# A helical minibinder on the sheet of a DUF4968 protein

The surface covered by the binder was a set of β-strands and their adjoining loops in a DUF4968 domain-containing protein from Bacteroidota. It presented a patch of valine, leucine and methionine side chains, with two arginines lying alongside. The binder was a 69-residue miniprotein that met this surface with two helices. All structures were computed, and every statement about binding rests on an assessment of those modelled interfaces rather than on a measurement.

Target sequence: MSNSLRLRFVTDSCLLVVKKNGKMVVLYTPFRVLTIVPVEGLTIHTQVYVDAVFHHQQYKLCFLINGKLYPYNYFQINVSF

Starting binder sequence: QIIDNASEEELRDIVRDLIDIMLKHGAKYRSREENKKYIREELEELLREMGYSEKAVEKALEIFEEVFN

Predicted starting complex, target first:
Amino acid sequence: MSNSLRLRFVTDSCLLVVKKNGKMVVLYTPFRVLTIVPVEGLTIHTQVYVDAVFHHQQYKLCFLINGKLYPYNYFQINVSF
Amino acid sequence: QIIDNASEEELRDIVRDLIDIMLKHGAKYRSREENKKYIREELEELLREMGYSEKAVEKALEIFEEVFN
Repeated sequence: MSNSLRLRFVTDSCLLVVKKNGKMVVLYTPFRVLTIVPVEGLTIHTQVYVDAVFHHQQYKLCFLINGKLYPYNYFQINVSF
Repeated sequence: QIIDNASEEELRDIVRDLIDIMLKHGAKYRSREENKKYIREELEELLREMGYSEKAVEKALEIFEEVFN
């Protein structure tokens, strides 16, 4: 599950994705992500919507999905290049 | 892999793009000085994650101070 994307927090409604080549894409909430881990409240390998993005001291980023917060690395973000 | 041959133009583009995006969305949440500190830290971390050498990071921070002010 290696990922060459770099994620930088901008606001609770805006996530910066920096590609390996340095190009930048801004994702505005709500945006879709793919679940890649089996966790309570989510079905693995499905598309879900991120309603908000938050800083977190331990996890760096958390995504608000269906009223619950999850560490961002439970998900895969797919941006066209 | 270490990127140690980055051109000034390449670094300047990254710096400008990061500032533009971060200020466009962050100006209503943080003061300009708070945004400057935040963006400088994010630039440094981003470039290291991308594999740029410390020389390139230092140059980018010089560009950042020039462009932001």

In the starting model, helix 1 of the binder covered the largely nonpolar patch. Its Asp17, Leu18, Ile21 and Met22 lay over target Val10, Leu16, Met24 and Val26, while His25 hydrogen-bonded to target Tyr28 and Tyr29 rested on target Thr11. On helix 2, Glu42, Glu45 and Glu49 formed salt bridges with target Arg8, Leu46 lay against target Arg6 and Val18, and Tyr38 hydrogen-bonded to the backbone of target Phe9. Each candidate was derived from, and compared with, the best design so far, termed the template.

## 1. E42Q

The first candidate carried E42Q, which replaced a helix 2 glutamate paired with target Arg8 by the corresponding amide. The substitution was predicted to strengthen binding, and the candidate became the template.

Gln42 hydrogen-bonded to Arg8 and lay against it, and binder Tyr38 gained packing on target Phe9. With other glutamates nearby, the arginine may have had little need of a further negative partner, and a neutral amide is generally cheaper to withdraw from water.

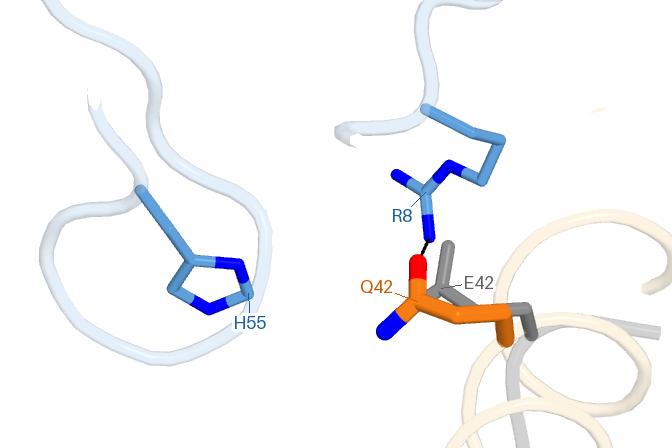
E42Q beside target Arg8 and His55, with the old side chain in gray, the new one in orange and target residues in blue. Dashes in these pictures mark polar contacts in a single prediction; the text counts only contacts that most of the models share.

## 2. D17E and L46D

D17E lengthened an acidic side chain that touched target Met24, and L46D placed a carboxylate where leucine had met target Arg6 and Val18. The pair was predicted to be strongly deleterious and was discarded.

No reliable complex was obtained, so new contacts could not be assigned. A charge against nonpolar Val18 seemed the likelier cause, although this candidate alone could not separate the substitutions.

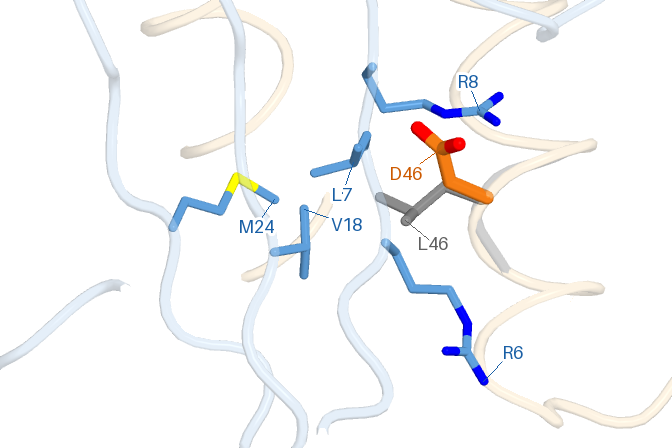
L46D superposed on the template's pose, near target Arg6, Arg8 and Val18.

## 3. I21A and E49F

This candidate combined I21A with E49F. Binder Ile21 had lain across target Leu16, Met24 and Val26, and Glu49 had contacted target Arg6 and Arg8. Binding was predicted to weaken greatly, and the template was retained.

The binder could not be placed with confidence. Reduced nonpolar coverage, loss of a salt bridge or a poorly accommodated phenyl ring could each have contributed.

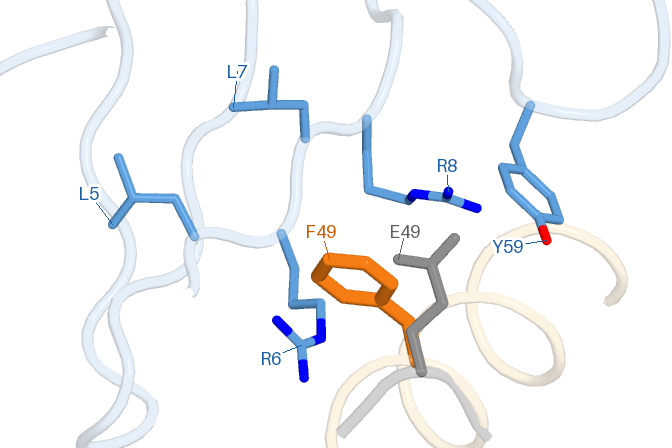
E49F overlaid on the template's pose, with target Leu5, Arg6 and Arg8.

## 4. L18R

L18R introduced arginine in helix 1, in place of a leucine that rested on target Met24. This single substitution was predicted to be highly deleterious and was not kept.

The model again lacked a dependable binding mode. Position 18 faced a hydrophobic part of the sheet, where a guanidinium group would probably shed water without finding a compensating partner.

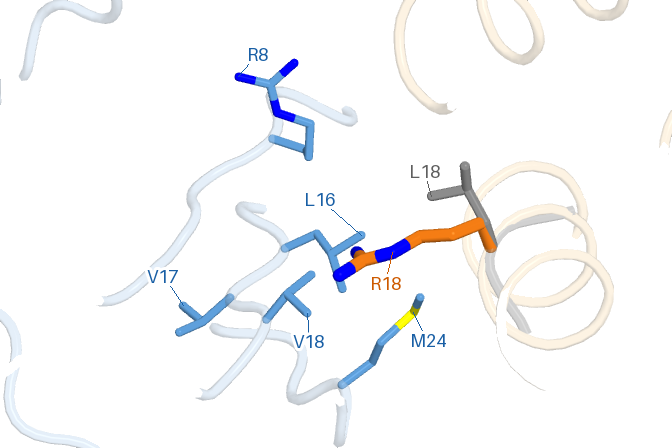
L18R placed on the template's pose, among target Arg8, Leu16, Val18 and Met24.

## 5. D17E

D17E was next examined alone, adding a methylene group to the aspartate beside target Met24. It was predicted to be essentially neutral, and the template kept Asp17.

Glu17 touched Met24 as its predecessor had done. This tolerance pointed to L46D as the main source of the loss in candidate 2.

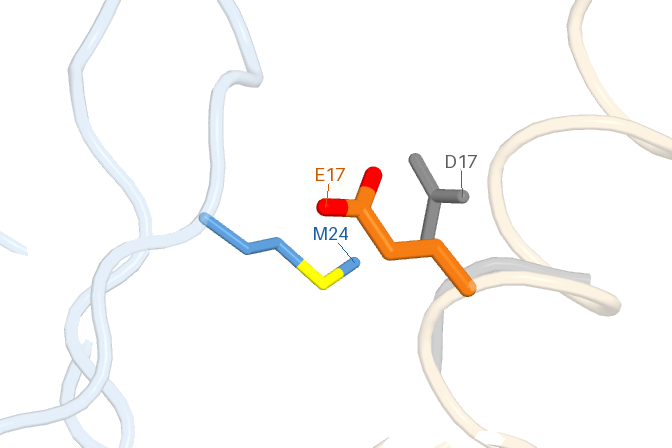
D17E next to target Met24.

## 6. M22D and E49L

M22D put a charge in place of the methionine that lay on target Val10, while E49L removed the carboxylate near target Arg6 and Arg8. Together they were predicted to weaken binding severely, and neither was carried forward.

The complex was too uncertain for its contacts to be read. Aspartate would be a poor neighbour for valine, but a contribution from Leu49 could not be excluded.

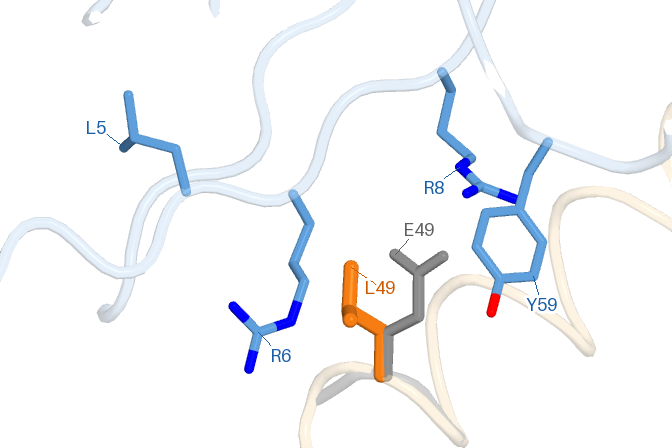
E49L superposed on the template's pose, near target Leu5, Arg6 and Arg8.

## 7. L46Y

L46Y exchanged the leucine against target Arg6 and Val18 for a larger, aromatic residue. The predicted effect was strongly deleterious, so the template stood.

Tyr46 still reached Val18 but no longer lay on Arg6, and binder Tyr38 lost its packing against target Phe9. The rigid ring may have been too bulky for the site, disturbing the seating of helix 2.

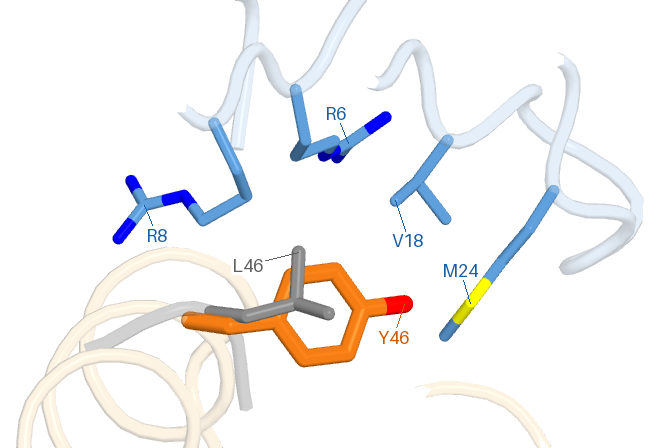
L46Y with target Arg6, Arg8, Val18 and Met24.

## 8. Y29V and L46I

Y29V shortened the residue resting on target Thr11, and L46I replaced the leucine on target Arg6 and Val18 with its β-branched isomer. The combination was predicted to be beneficial, and both substitutions joined Gln42 in the template.

Ile46 kept Val18 and lay against target Arg8 instead of Arg6, whereas Val29 only grazed Thr11. Binder Met50 gained contact with target Gly22, while packing was lost between binder Asp17 and target Met24 and between binder Gln42 and Arg8. Isoleucine plausibly adjusted the fit while preserving hydrophobic bulk, but the gain could not be assigned to either substitution.

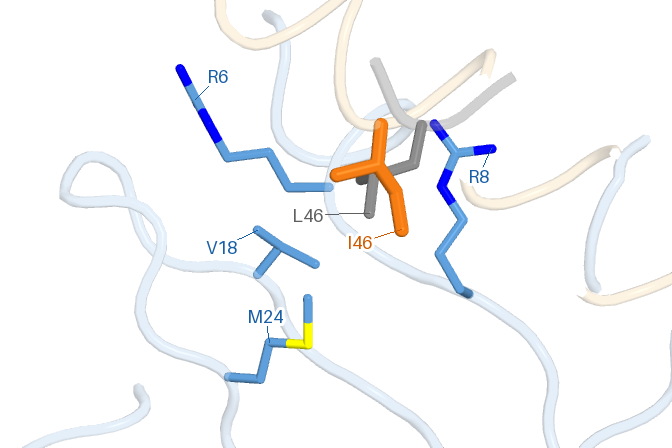
L46I among target Arg6, Arg8, Val18 and Met24.

## 9. E49W

In the new template, binder Glu49 made only marginal contact with target Arg6, and E49W replaced it with tryptophan. This was predicted to strengthen binding greatly, and the substitution was adopted.

Trp49 spread over target Ser4, Leu5, Arg6, Val18, Lys19 and Lys20, with a backbone hydrogen bond to Lys20. Binder Glu45 gained a salt bridge to Arg6 and packing on target Arg8, and binder Met50 reached Lys20. The broad indole probably turned an underused position into an anchor across neighbouring strands, where the aliphatic portions of arginine and lysine offer good surfaces for a ring.

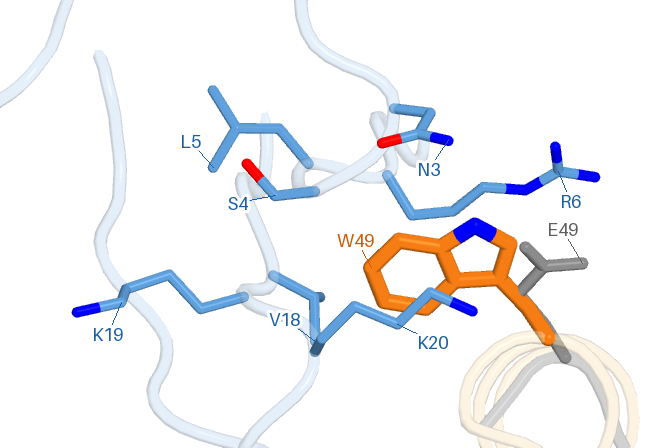
E49W with target Ser4, Leu5, Arg6, Val18, Lys19 and Lys20.

## 10. W49F

W49F substituted a smaller aromatic ring for the indole that spanned target Ser4 to Arg6 and Val18 to Lys20. It was predicted to weaken binding, and Trp49 was retained.

Phe49 touched the same residues but lacked the backbone hydrogen bond to Lys20. Binder Glu45 also lost its salt bridge to Arg6, and binder Met50 lost contact with target Lys20 and Asn21. The larger ring therefore appeared to support the surrounding interactions as well as its own.

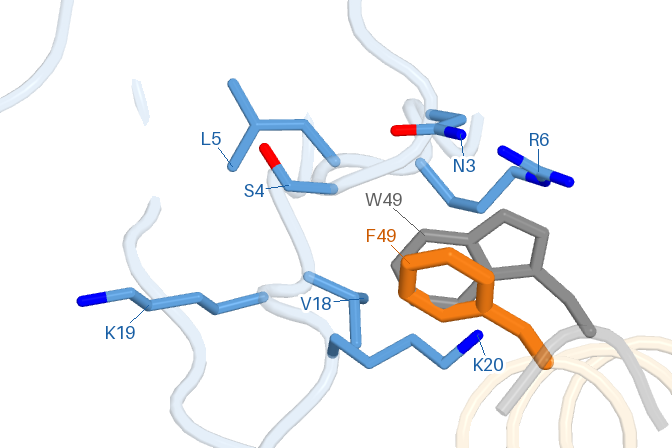
W49F beside target Ser4 to Arg6 and Val18 to Lys20.

## 11. I46A

I46A reduced the side chain lying on target Arg8 and Val18 to a methyl group. A large weakening of binding was predicted, and the candidate was set aside.

The binder adopted a different pose, in which Ala46 merely brushed target Cys62 and Leu69. This suggested that hydrophobic bulk at position 46 helped to fix the binder on its original site.

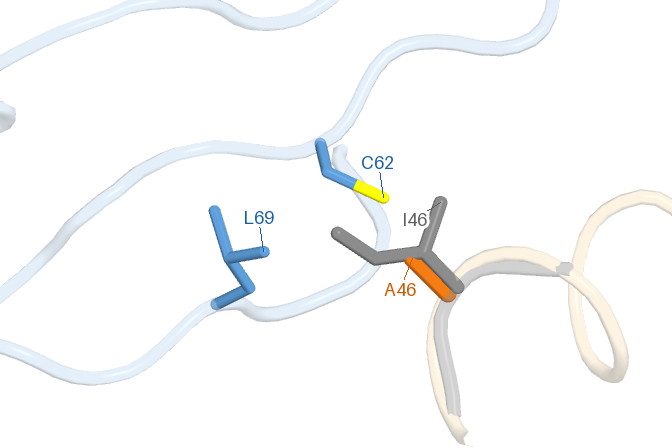
I46A with the previous binder overlaid on the new pose, near target Cys62 and Leu69.

## 12. Y38I and I46T

Y38I removed the tyrosine that hydrogen-bonded to the target Phe9 backbone and lay against Phe9 and His55. It was accompanied by I46T, at the contact with target Arg8 and Val18. The pair was predicted to be markedly deleterious and was rejected.

Ile38 made no persistent contact, and Thr46 scarcely reached target Arg6 and Val18. Binder Gln42 replaced Glu45 in packing on Arg8, and binder Asp17 regained target Met24. Two supports of helix 2 had apparently been eroded at once, although their shares in the loss were unresolved.

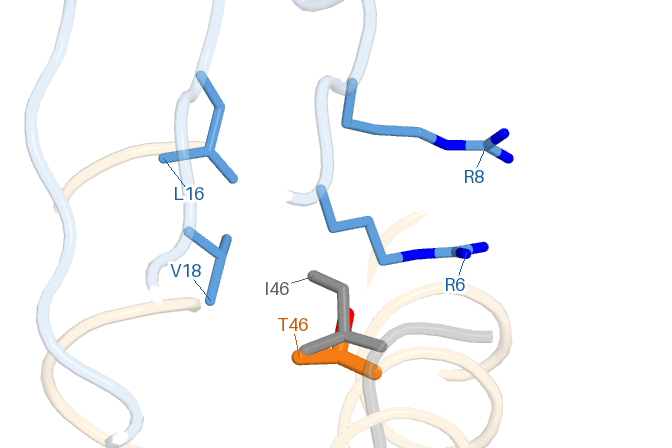
I46T with target Arg6, Arg8, Leu16 and Val18.

## 13. I14Q and E45R

I14Q altered a residue at the fringe of target Met24, and E45R reversed the charge that bridged target Arg6 and Arg8. Binding was predicted to be much weaker, leaving the template unchanged.

No trustworthy pose emerged. Repulsion between Arg45 and the two target arginines was the simplest explanation, though Gln14 might also have disturbed the binder's own packing.

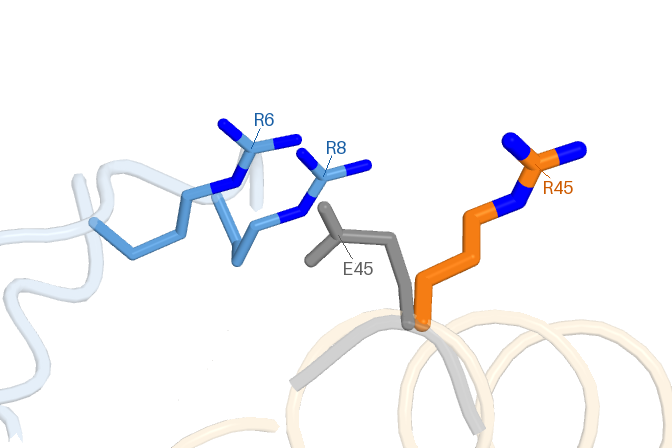
E45R laid over the template's pose, facing target Arg6 and Arg8.

## 14. L18F and D20N

L18F enlarged the leucine on target Met24, and D20N neutralised an aspartate with no stable target contact. The candidate was predicted to be strongly deleterious and was not pursued.

Phe18 reached target Leu16 as well as Met24, while Asn20 stayed off the interface. Binder Gln42 and Ile46 gained packing on the target arginines, but Ile21 lost target Val26 and Glu45 no longer lay against Arg8. The ring may have displaced its neighbours, although an indirect effect of Asn20 remained possible.

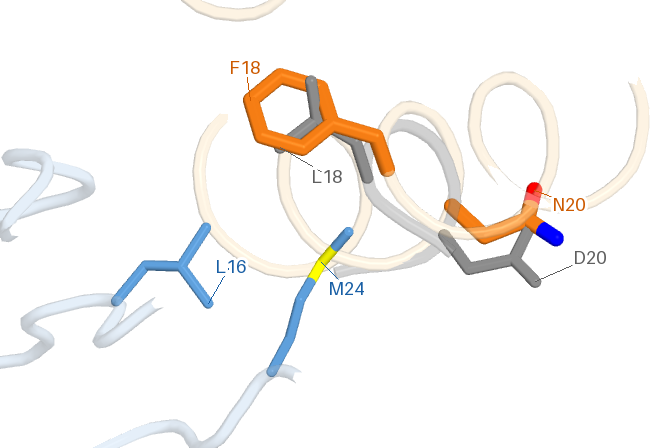
L18F and D20N with target Leu16 and Met24.

## 15. Q42E

Q42E restored the original glutamate where glutamine hydrogen-bonded to target Arg8. The reversion was predicted to weaken binding greatly, and Gln42 was kept.

Glu42 formed salt bridges with both target Arg6 and Arg8, yet binder Glu45 lost its packing on Arg8, and binder Ile21 and His25 lost target Val26 and Val10, respectively. Crowded carboxylates may have competed for the arginines at the expense of packing elsewhere. As in candidate 1, the amide was preferred.

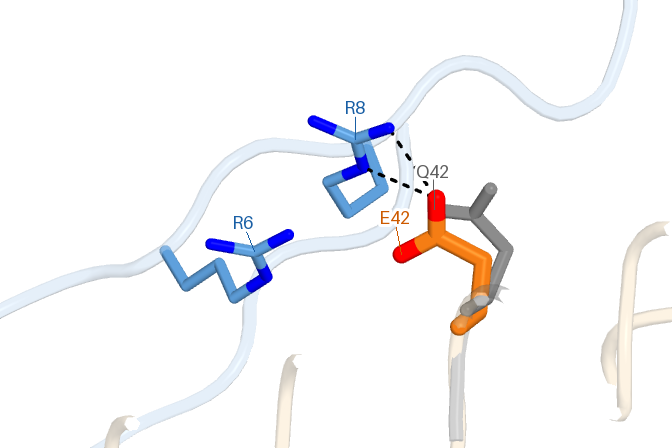
Q42E opposite target Arg6 and Arg8.

## 16. I21A

I21A, now made alone, truncated the isoleucine over target Leu16, Met24 and Val26. It was predicted to be approximately neutral, and the template retained Ile21.

Ala21 made only faint contacts with target Val10, Leu16 and Val26. Binder Met22 shifted from Val10 to Leu16 and binder Asp17 met Met24, which may have compensated, although binder His25 also lost Val10. The result cast doubt on I21A as the sole cause of the loss in candidate 3, but the templates differed.

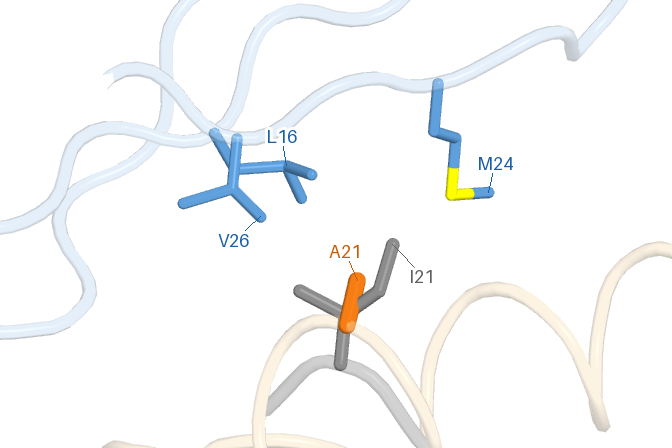
I21A above target Leu16, Met24 and Val26.

## The final design and the preferences of the target

The best design was candidate 9, which carried Y29V, E42Q, L46I and E49W. Its interface was modelled with confidence, and it was predicted to bind far more strongly than the starting design.

Final binder sequence: QIIDNASEEELRDIVRDLIDIMLKHGAKVRSREENKKYIREQLEEILRWMGYSEKAVEKALEIFEEVFN

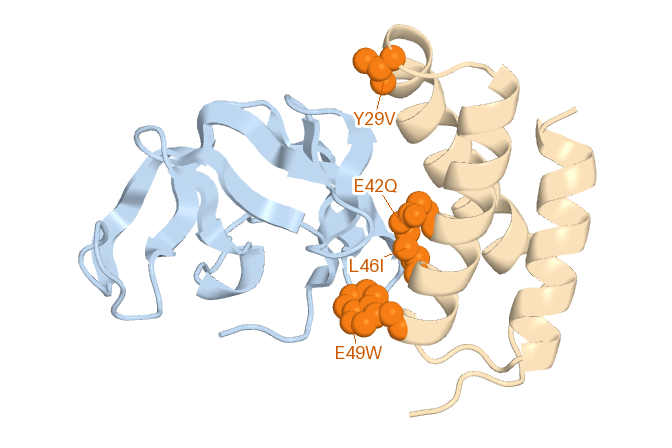
The final complex, with the target in pale blue, the binder in pale orange and side chains that differ from the start as orange spheres.

On helix 2, the predictions favored tryptophan at position 49, spanning the target strands around Arg6 and Val18, with phenylalanine a poorer substitute. Position 46 called for a medium-sized aliphatic residue, isoleucine or leucine. Alanine and tyrosine were disfavored there, as were candidates containing aspartate or threonine. The target arginines were best served by neutral Gln42 alongside acidic Glu45, and Tyr38 supplied a hydrogen bond to the target backbone, although positions 38 and 45 were varied only in combination with others.

On helix 1, the favored design kept nonpolar Leu18 and Met22 against target Met24 and Val10, with His25 bonded to target Tyr28. Positions 17 and 21 tolerated glutamate and alanine, respectively, and valine was accommodated at 29. Overall, the predictions argued against charges on the hydrophobic patch, a positive residue facing the arginines, and additional salt bridges gained at the cost of packing.